The target was the polymerase nucleotidyl transferase domain-containing protein from Candidatus Bathyarchaeota archaeon.

Target sequence: MSHQTCLEVVKRNRYKIRESVEEFLDIRQLRAVEIFVFKSRVTGTCKPYSDIDIYVQLDEKHRGLVALEGGLWADKRVLHKGVYNIPSPIIEIIQEGEHKGREITLDITLGIDSVPPLPTKYIGKKWFMKLSDVI

Starting minibinder: QVPPADAARFKAEQEQVVAEFDRRMAEVRARGGSGAEEDAVRRAAIRAMYSIFHRYNPDYPNDPVLLRILAELLQQL

Here is the predicted structure of the unmutated complex.
Amino acid sequence: MSHQTCLEVVKRNRYKIRESVEEFLDIRQLRAVEIFVFKSRVTGTCKPYSDIDIYVQLDEKHRGLVALEGGLWADKRVLHKGVYNIPSPIIEIIQEGEHKGREITLDITLGIDSVPPLPTKYIGKKWFMKLSDVI
Amino acid sequence: QVPPADAARFKAEQEQVVAEFDRRMAEVRARGGSGAEEDAVRRAAIRAMYSIFHRYNPDYPNDPVLLRILAELLQQL
Repeated sequence: MSHQTCLEVVKRNRYKIRESVEEFLDIRQLRAVEIFVFKSRVTGTCKPYSDIDIYVQLDEKHRGLVALEGGLWADKRVLHKGVYNIPSPIIEIIQEGEHKGREITLDITLGIDSVPPLPTKYIGKKWFMKLSDVI
Repeated sequence: QVPPADAARFKAEQEQVVAEFDRRMAEVRARGGSGAEEDAVRRAAIRAMYSIFHRYNPDYPNDPVLLRILAELLQQL
């Protein structure tokens, strides 16, 4: 997939993505400092069915909550239980081709840093951008 | 930290959220409800739990004990 092709899914769904992120935050009574899209949808290394990875920057006062949420993420085998026993929102279902019927879902990561975490496989690449910059 | 005078009520509200979650989930499942209906029951319970913690201590994100209690409660949902 190319950078433009990977980002196009984000572009055409940007309002649904924002609405889903806002609902996630509202349930938890959180406010975003900033919202980024990051990983393969930005680097252009996505598969057609790749998740849309969202990083939400929270105020530094939420450091403990971010650490708690990260610990619950670490046990993915049990679902996003307790904290995330809500299935990842389906943003789009692929309508044609080899991957028809595959679901593109939203994956939300919380943090207090002003830059999303850099996965080692993306070193040297532009790996994030503000959701508001995806026009 | 929750003020000692509020501790019993804090615990009772937590137990009420879990009990209401269990009751509503059982009702949804008994009538063959969809995954979307189950998700709605979970969202309501999660929202209620965060609301309780914010109400009893707005600074709970800086309290490791309250964060552990919250994590354990959320795992029941």

All structures and binding effects here were computed, not measured, and may be mistaken.

The first variant carried Leu74Asn, in the binder's third helix, where the leucine rested against target Val83. The model predicted greatly impaired binding relative to the starting design, which remained the baseline. The variant could not be placed reliably on the target. A shorter, polar amide was probably a poor substitute for leucine against a hydrophobic neighbor.

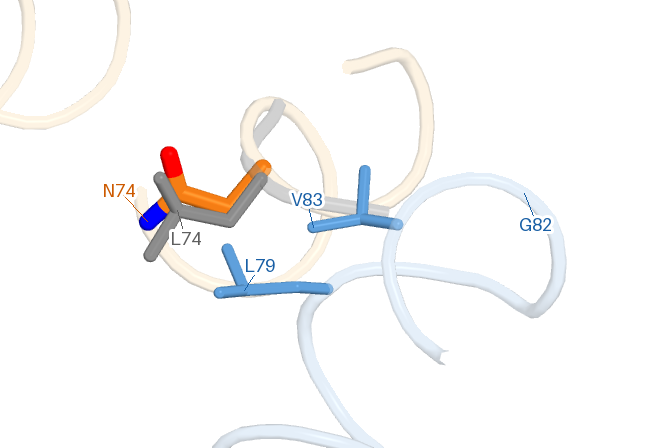
Leu74Asn is shown with the old side chain in gray, the new one in orange, and target Leu79, Gly82 and Val83 in blue. The close-ups each come from a single predicted structure, whose polar contacts are dashed; only those that persist from model to model count as bonds in the text.

Tyr50Phe and Leu77Gln came together. Binder Tyr50, in the second helix, lay against target Arg28 and hydrogen-bonded to target Glu69, while the terminal Leu77 grazed target Gly82 and Asn85. Judged against the baseline, the predicted hold was far looser. No dependable bound structure emerged. Losing the hydroxyl that bonded to Glu69 was a plausible cause, though the two mutations were not separated.

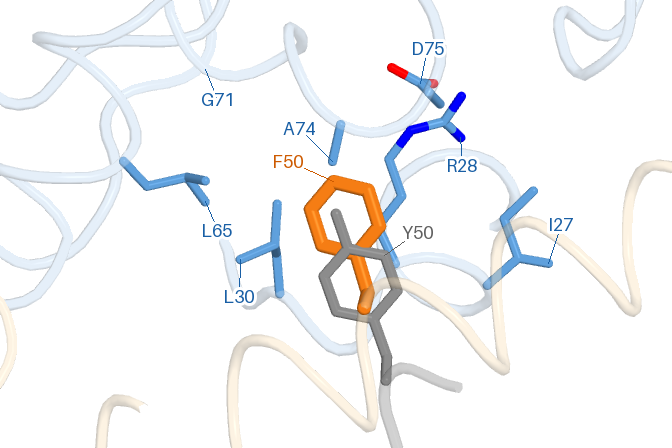
Tyr50Phe is shown among target residues including Ile27, Arg28, Leu30 and Leu65.

Leu70Gln replaced a third-helix leucine that only brushed target Leu68. The computed outcome was strongly negative for binding. The model settled on no trustworthy arrangement of the two chains. So light a contact hardly explained the loss, although the leucine may also have supported the binder's own helix packing.

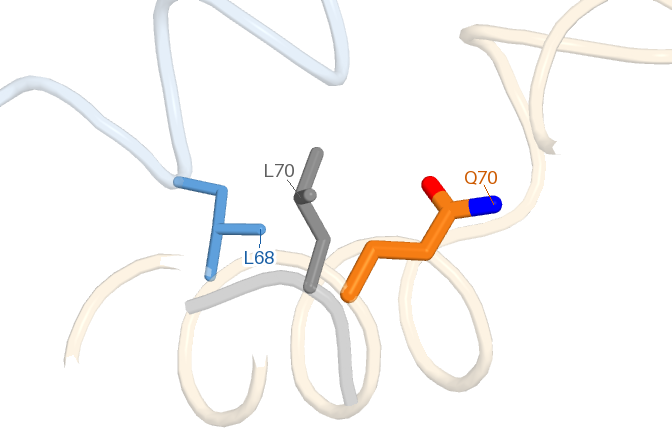
Leu70Gln is shown beside target Leu68.

Arg47Phe changed a second-helix arginine that formed a salt bridge with target Asp26 and leaned on target Ile27. Modelled binding was severely impaired, and the binder's position became uncertain. Phenylalanine could offer a nonpolar surface to the isoleucine but no charge to the aspartate, suggesting that arginine's long reach and charged tip mattered here.

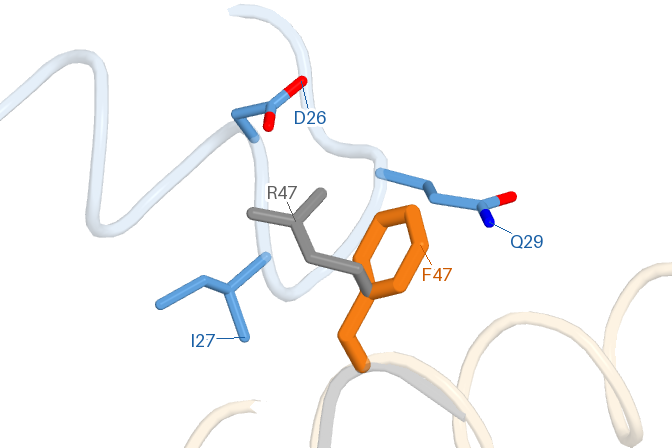
Arg47Phe is overlaid on the earlier design's pose, with target Asp26, Ile27 and Gln29.

The next variant combined Arg43Glu with Leu74Met. Binder Arg43, in the second helix, lay across target Ile27 and Ile86, and binder Leu74 met target Val83. Its predicted grip was much weaker than the baseline's, with no reliable placement. Glutamate may have been too short to cover the isoleucines and unwelcome near the acidic target Glu23, but the methionine could also have contributed.

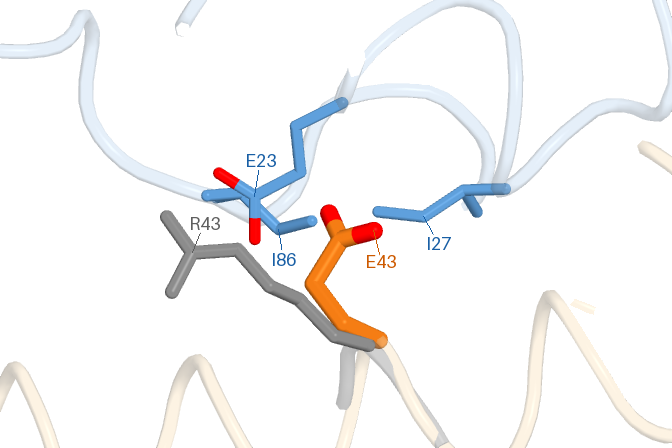
Arg43Glu is superimposed on the earlier design's pose, with target Glu23, Ile27 and Ile86.

Arg43Phe put an aromatic ring in place of the same arginine over target Ile27 and Ile86, while Leu77Arg charged the terminal side chain that skimmed target Gly82 and Asn85. The calculation came out heavily against the pair and gave no credible complex. Hydrophobicity alone may not have replaced what Arg43 supplied, although the terminal mutation clouded that inference.

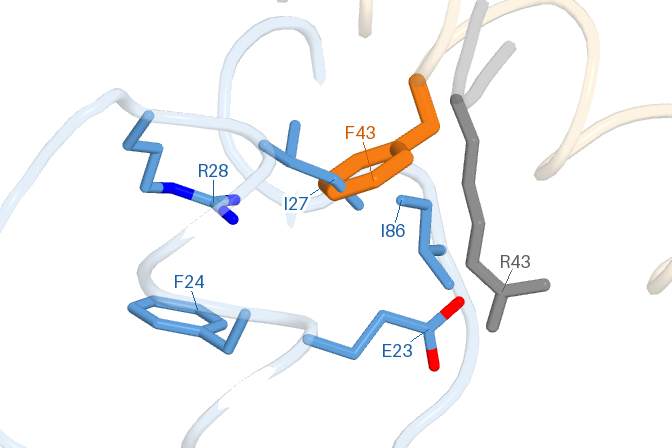
Arg43Phe is laid onto the earlier design's pose, near target residues including Glu23, Ile27 and Ile86.

Ile46Met was paired with Gln75Arg. Binder Ile46, in the second helix, sat against target Ile27 and Ile86, and binder Gln75, in the third, made glancing contact with target Leu72 and Gly82. The model predicted improved binding, and this variant became the baseline. Met46 kept both isoleucine contacts and added target Tyr84, Arg75 reached target Val83, and binder Tyr50 gained contact with target Ile27. The longer, flexible side chains probably covered more of the hydrophobic surface, but neither could be credited alone.

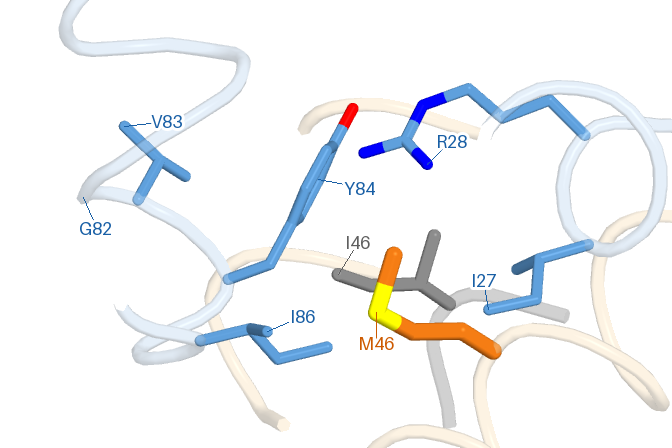
Ile46Met is shown among target residues including Ile27, Tyr84 and Ile86.

Arg47Lys and Leu77His were made on that new baseline. Binder Arg47 still paired with target Asp26 and touched target Ile27, while binder Leu77 just reached target Asn85. The predicted hold was far looser, and no bound arrangement could be trusted. Lysine preserved the charge, so arginine's length and hydrogen-bonding geometry may have been needed too, unless the histidine was responsible.

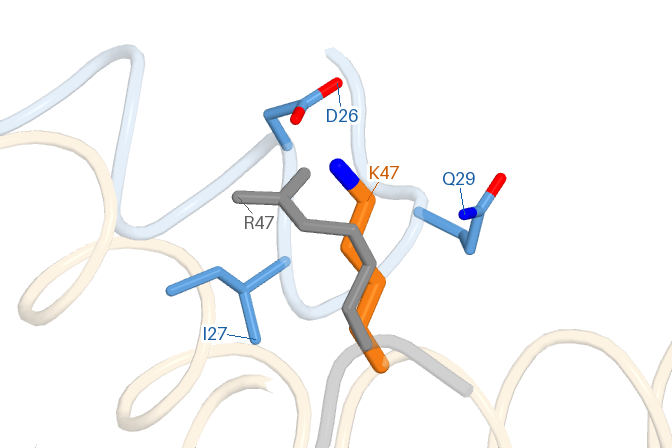
Arg47Lys is overlaid on the earlier design's pose, beside target Asp26, Ile27 and Gln29.

Asn57Ser altered a residue near the end of the binder's second helix that had no persistent contact with the target. The computed outcome was positive for binding, and the mutation joined the baseline. Serine made no lasting contact either. The only new feature was binder Arg75 approaching target Arg77, a pairing of like charges that would ordinarily be unfavorable, so the contacts did not explain the gain.

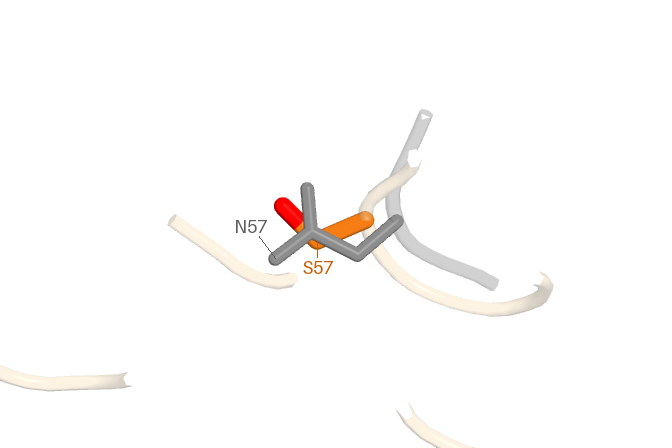
Asn57Ser is shown with no target residue near enough to draw.

Arg43Gln, made alone, exchanged the arginine covering target Ile27 and Ile86 for a shorter, neutral residue. The model reported sharply impaired binding. Gln43 kept target Ile27 but traded Ile86 for Pro87, which binder Asp39 also contacted. Binder Arg75 lost its contact with target Leu72 and its proximity to target Arg77. Together with the glutamate and phenylalanine variants, this suggested that position 43 needed a long side chain with a positive tip, suited to the isoleucines and nearby target Glu23.

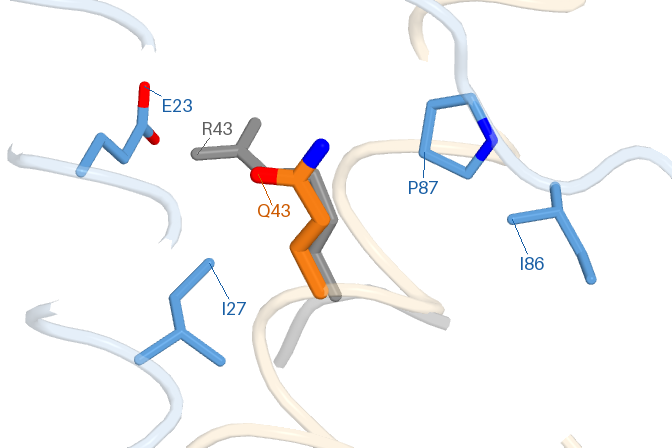
Arg43Gln is shown with target Glu23, Ile27, Ile86 and Pro87.

Leu67Phe changed a third-helix leucine that nestled against target Gly64, Leu65 and Leu68. Compared with the baseline, the variant was expected to hold the target much more loosely. Its position was unresolved. A glycine lets a neighboring side chain come close to the backbone, and a rigid ring probably fitted that spot less well than leucine did.

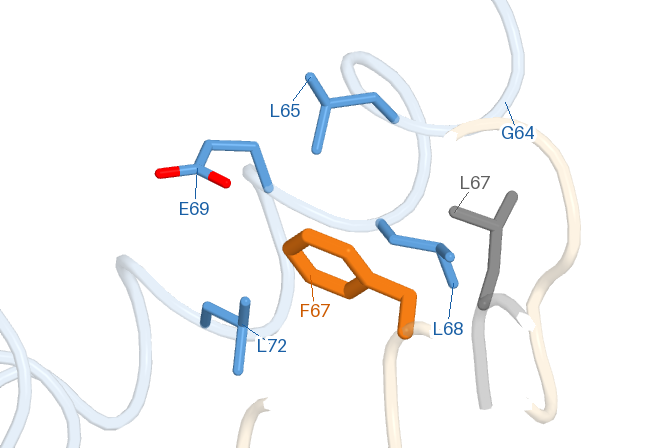
Leu67Phe is shown among target residues including Gly64, Leu65 and Leu68.

Asp39Glu was combined with Leu74Met. In this baseline, binder Asp39, in the second helix, lightly touched target Ile86, and binder Leu74 rested on target Leu72. The computed effect on binding was strongly negative, leaving no dependable complex to inspect. Both mutations were conservative and neither was isolated, but the losses in every variant that replaced Leu74 were consistent with a need for its branched hydrophobic shape.

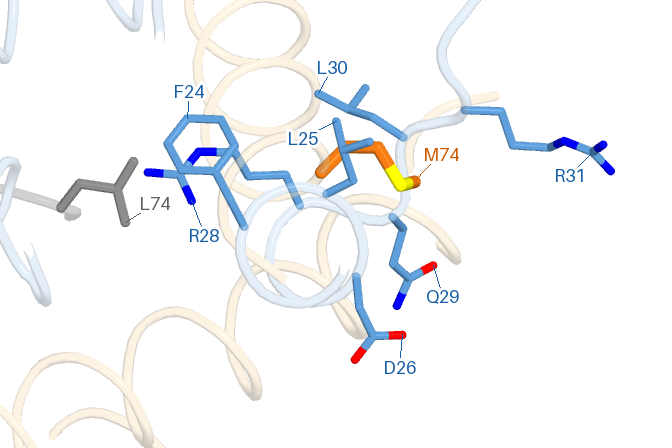
Leu74Met is laid onto the earlier design's pose, with target residues including Phe24, Asp26, Arg28 and Leu30.

Ala71Gly removed a methyl group in the binder's third helix that sat against target Leu68. The model indicated improved binding, and the mutation was carried forward. Gly71 only skimmed target Leu68 and Leu72, and binder Leu67 lost its contact with target Leu68. These changes did not account for the gain, particularly as glycine usually destabilizes a helix. The extra room may have let the helices settle differently.

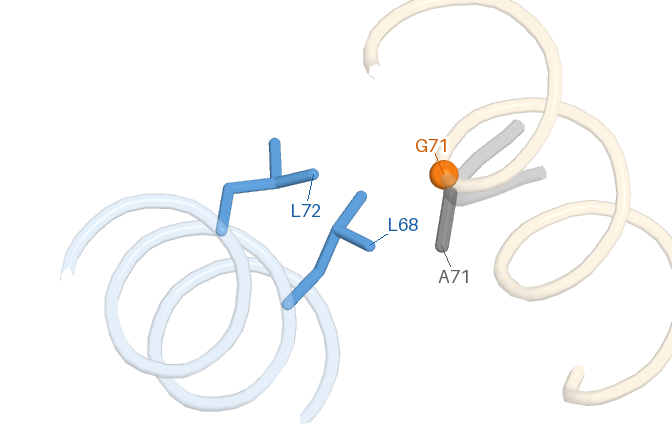
Ala71Gly is shown beside target Leu68 and Leu72.

Met49Leu replaced a second-helix methionine with no consistent target contact. The predicted hold was neither appreciably firmer nor looser, and the baseline kept its methionine. Leucine likewise stayed clear of the target, so this exchange of similarly sized hydrophobic residues probably left the interface undisturbed.

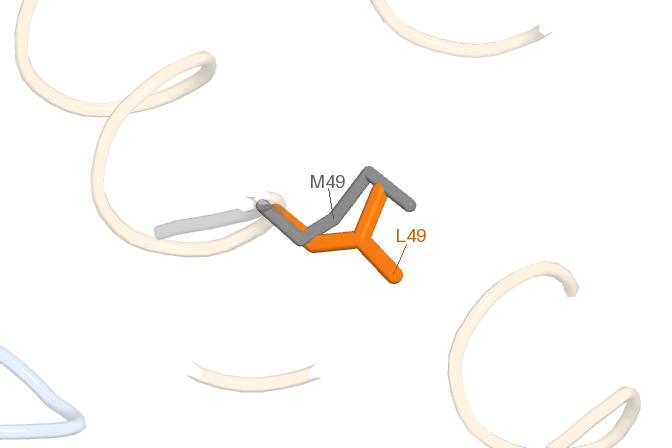
Met49Leu is shown without target residues, none being close enough to draw.

Ser51Ala and Leu73Asn were made together. Binder Ser51, in the second helix, grazed target Gln29, while binder Leu73, in the third, had no sustained target contact. The calculation favored the pair for binding, and both entered the baseline. Ala51 still only grazed Gln29, and Asn73 remained off the interface. Elsewhere, binder Met46 regained contact with target Ile27, binder Arg47 made a backbone hydrogen bond with target Gln29, and binder Phe53 met target Leu65. Alanine's preference for helices may have steadied the second helix, but the contribution of each mutation was unknown.

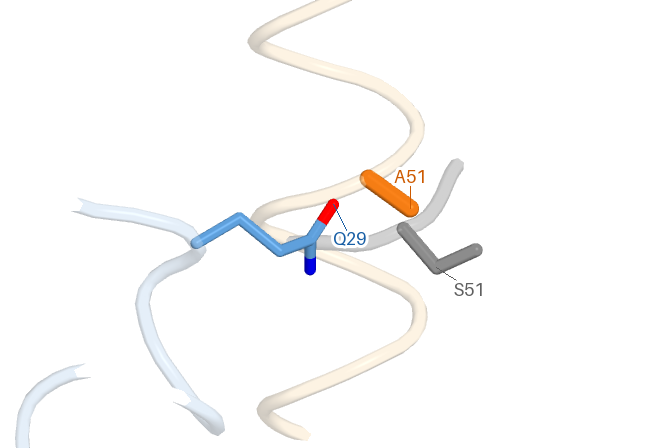
Ser51Ala is shown next to target Gln29.

Leu67Trp placed an indole ring where the binder's leucine met target Gly64, Leu65 and, once again, Leu68. Modelled binding was greatly impaired. Trp67 retained target Gly64 and Leu68 but lost Leu65. Binder Tyr50 came off target Ile27, and binder Asn62, in the loop before the third helix, lost its hydrogen bonds to the backbone of target Lys61 and Gly64. As with phenylalanine, excess bulk was the likely cause, here apparently disturbing neighboring contacts as well.

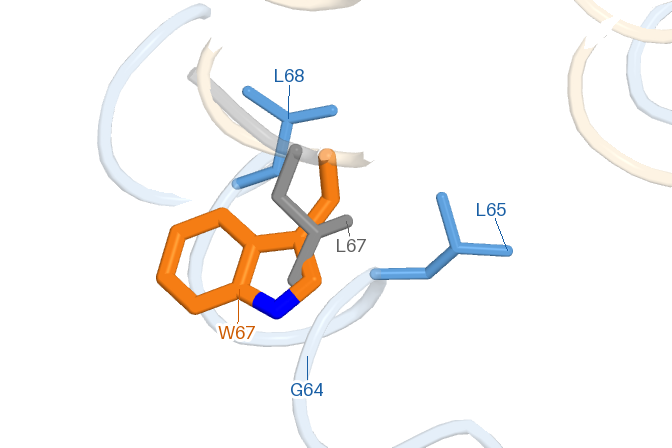
Leu67Trp is shown with target Gly64, Leu65 and Leu68.

Phe53Arg replaced the second-helix ring that lay against target Leu65. Judged against the baseline, the predicted hold was far looser, and the model found no convincing placement. Arginine probably gave up hydrophobic packing and brought a charge to a nonpolar patch.

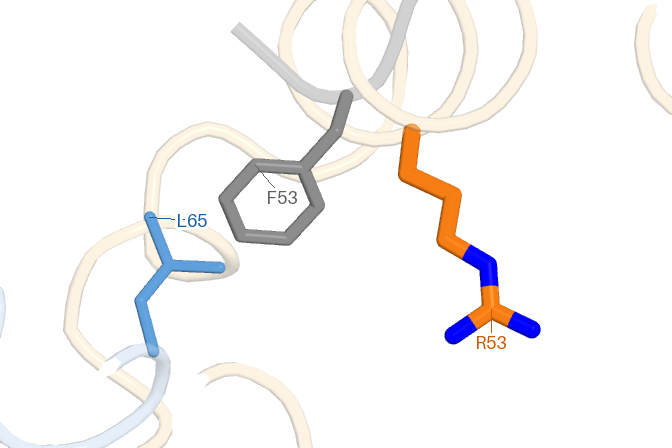
Phe53Arg is superimposed on the earlier design's pose, beside target Leu65.

The best design was therefore the baseline carrying Ile46Met, Ser51Ala, Asn57Ser, Ala71Gly, Leu73Asn and Gln75Arg. It was predicted to bind far better than the starting design, and its interface was modelled with confidence.

Final sequence: QVPPADAARFKAEQEQVVAEFDRRMAEVRARGGSGAEEDAVRRAAMRAMYAIFHRYSPDYPNDPVLLRILGENLRQL

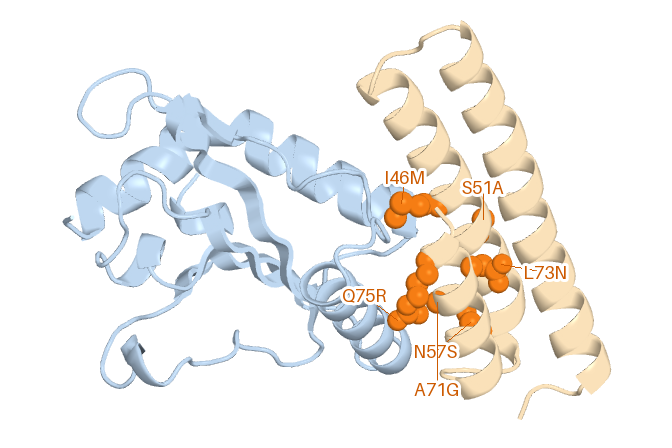
The whole final complex is shown with the target in pale blue, the binder in pale orange, and side chains that differ from the start as orange spheres.

The predictions favored a binder whose second helix covered the target's hydrophobic patch at Ile27, Tyr84 and Ile86 while pairing with the acids beside it. Arginine suited binder positions 43 and 47, which in the final model both lay on target Ile27 and formed salt bridges with target Glu23 and Asp26, respectively. Binder Met46 reached target Tyr84, and binder Arg42 covered target Asn85 and Ile86. Farther along, aromatic residues suited the surface: binder Tyr50 offered its hydroxyl to target Glu69, and binder Phe53 covered target Leu65. Binder His54 and Asn62 hydrogen-bonded to the target's backbone, although they, like Arg42, were never varied.

On the third helix, the predictions favored leucines at binder positions 67, 70 and 74, facing the target stretch from Gly64 to Leu72, and glycine over alanine at 71. Binder Arg75, introduced only alongside Met46, ended up against target Leu72 and Val83 with a salt bridge to target Asp75. The changes to avoid, on this computed evidence, were replacing the binder's arginine at 43 or 47, adding aromatic bulk at 67, and putting polar or charged side chains at 53, 70 or 74. Some predicted gains came from positions with little or no target contact, which made the periphery worth varying while the central contacts were preserved.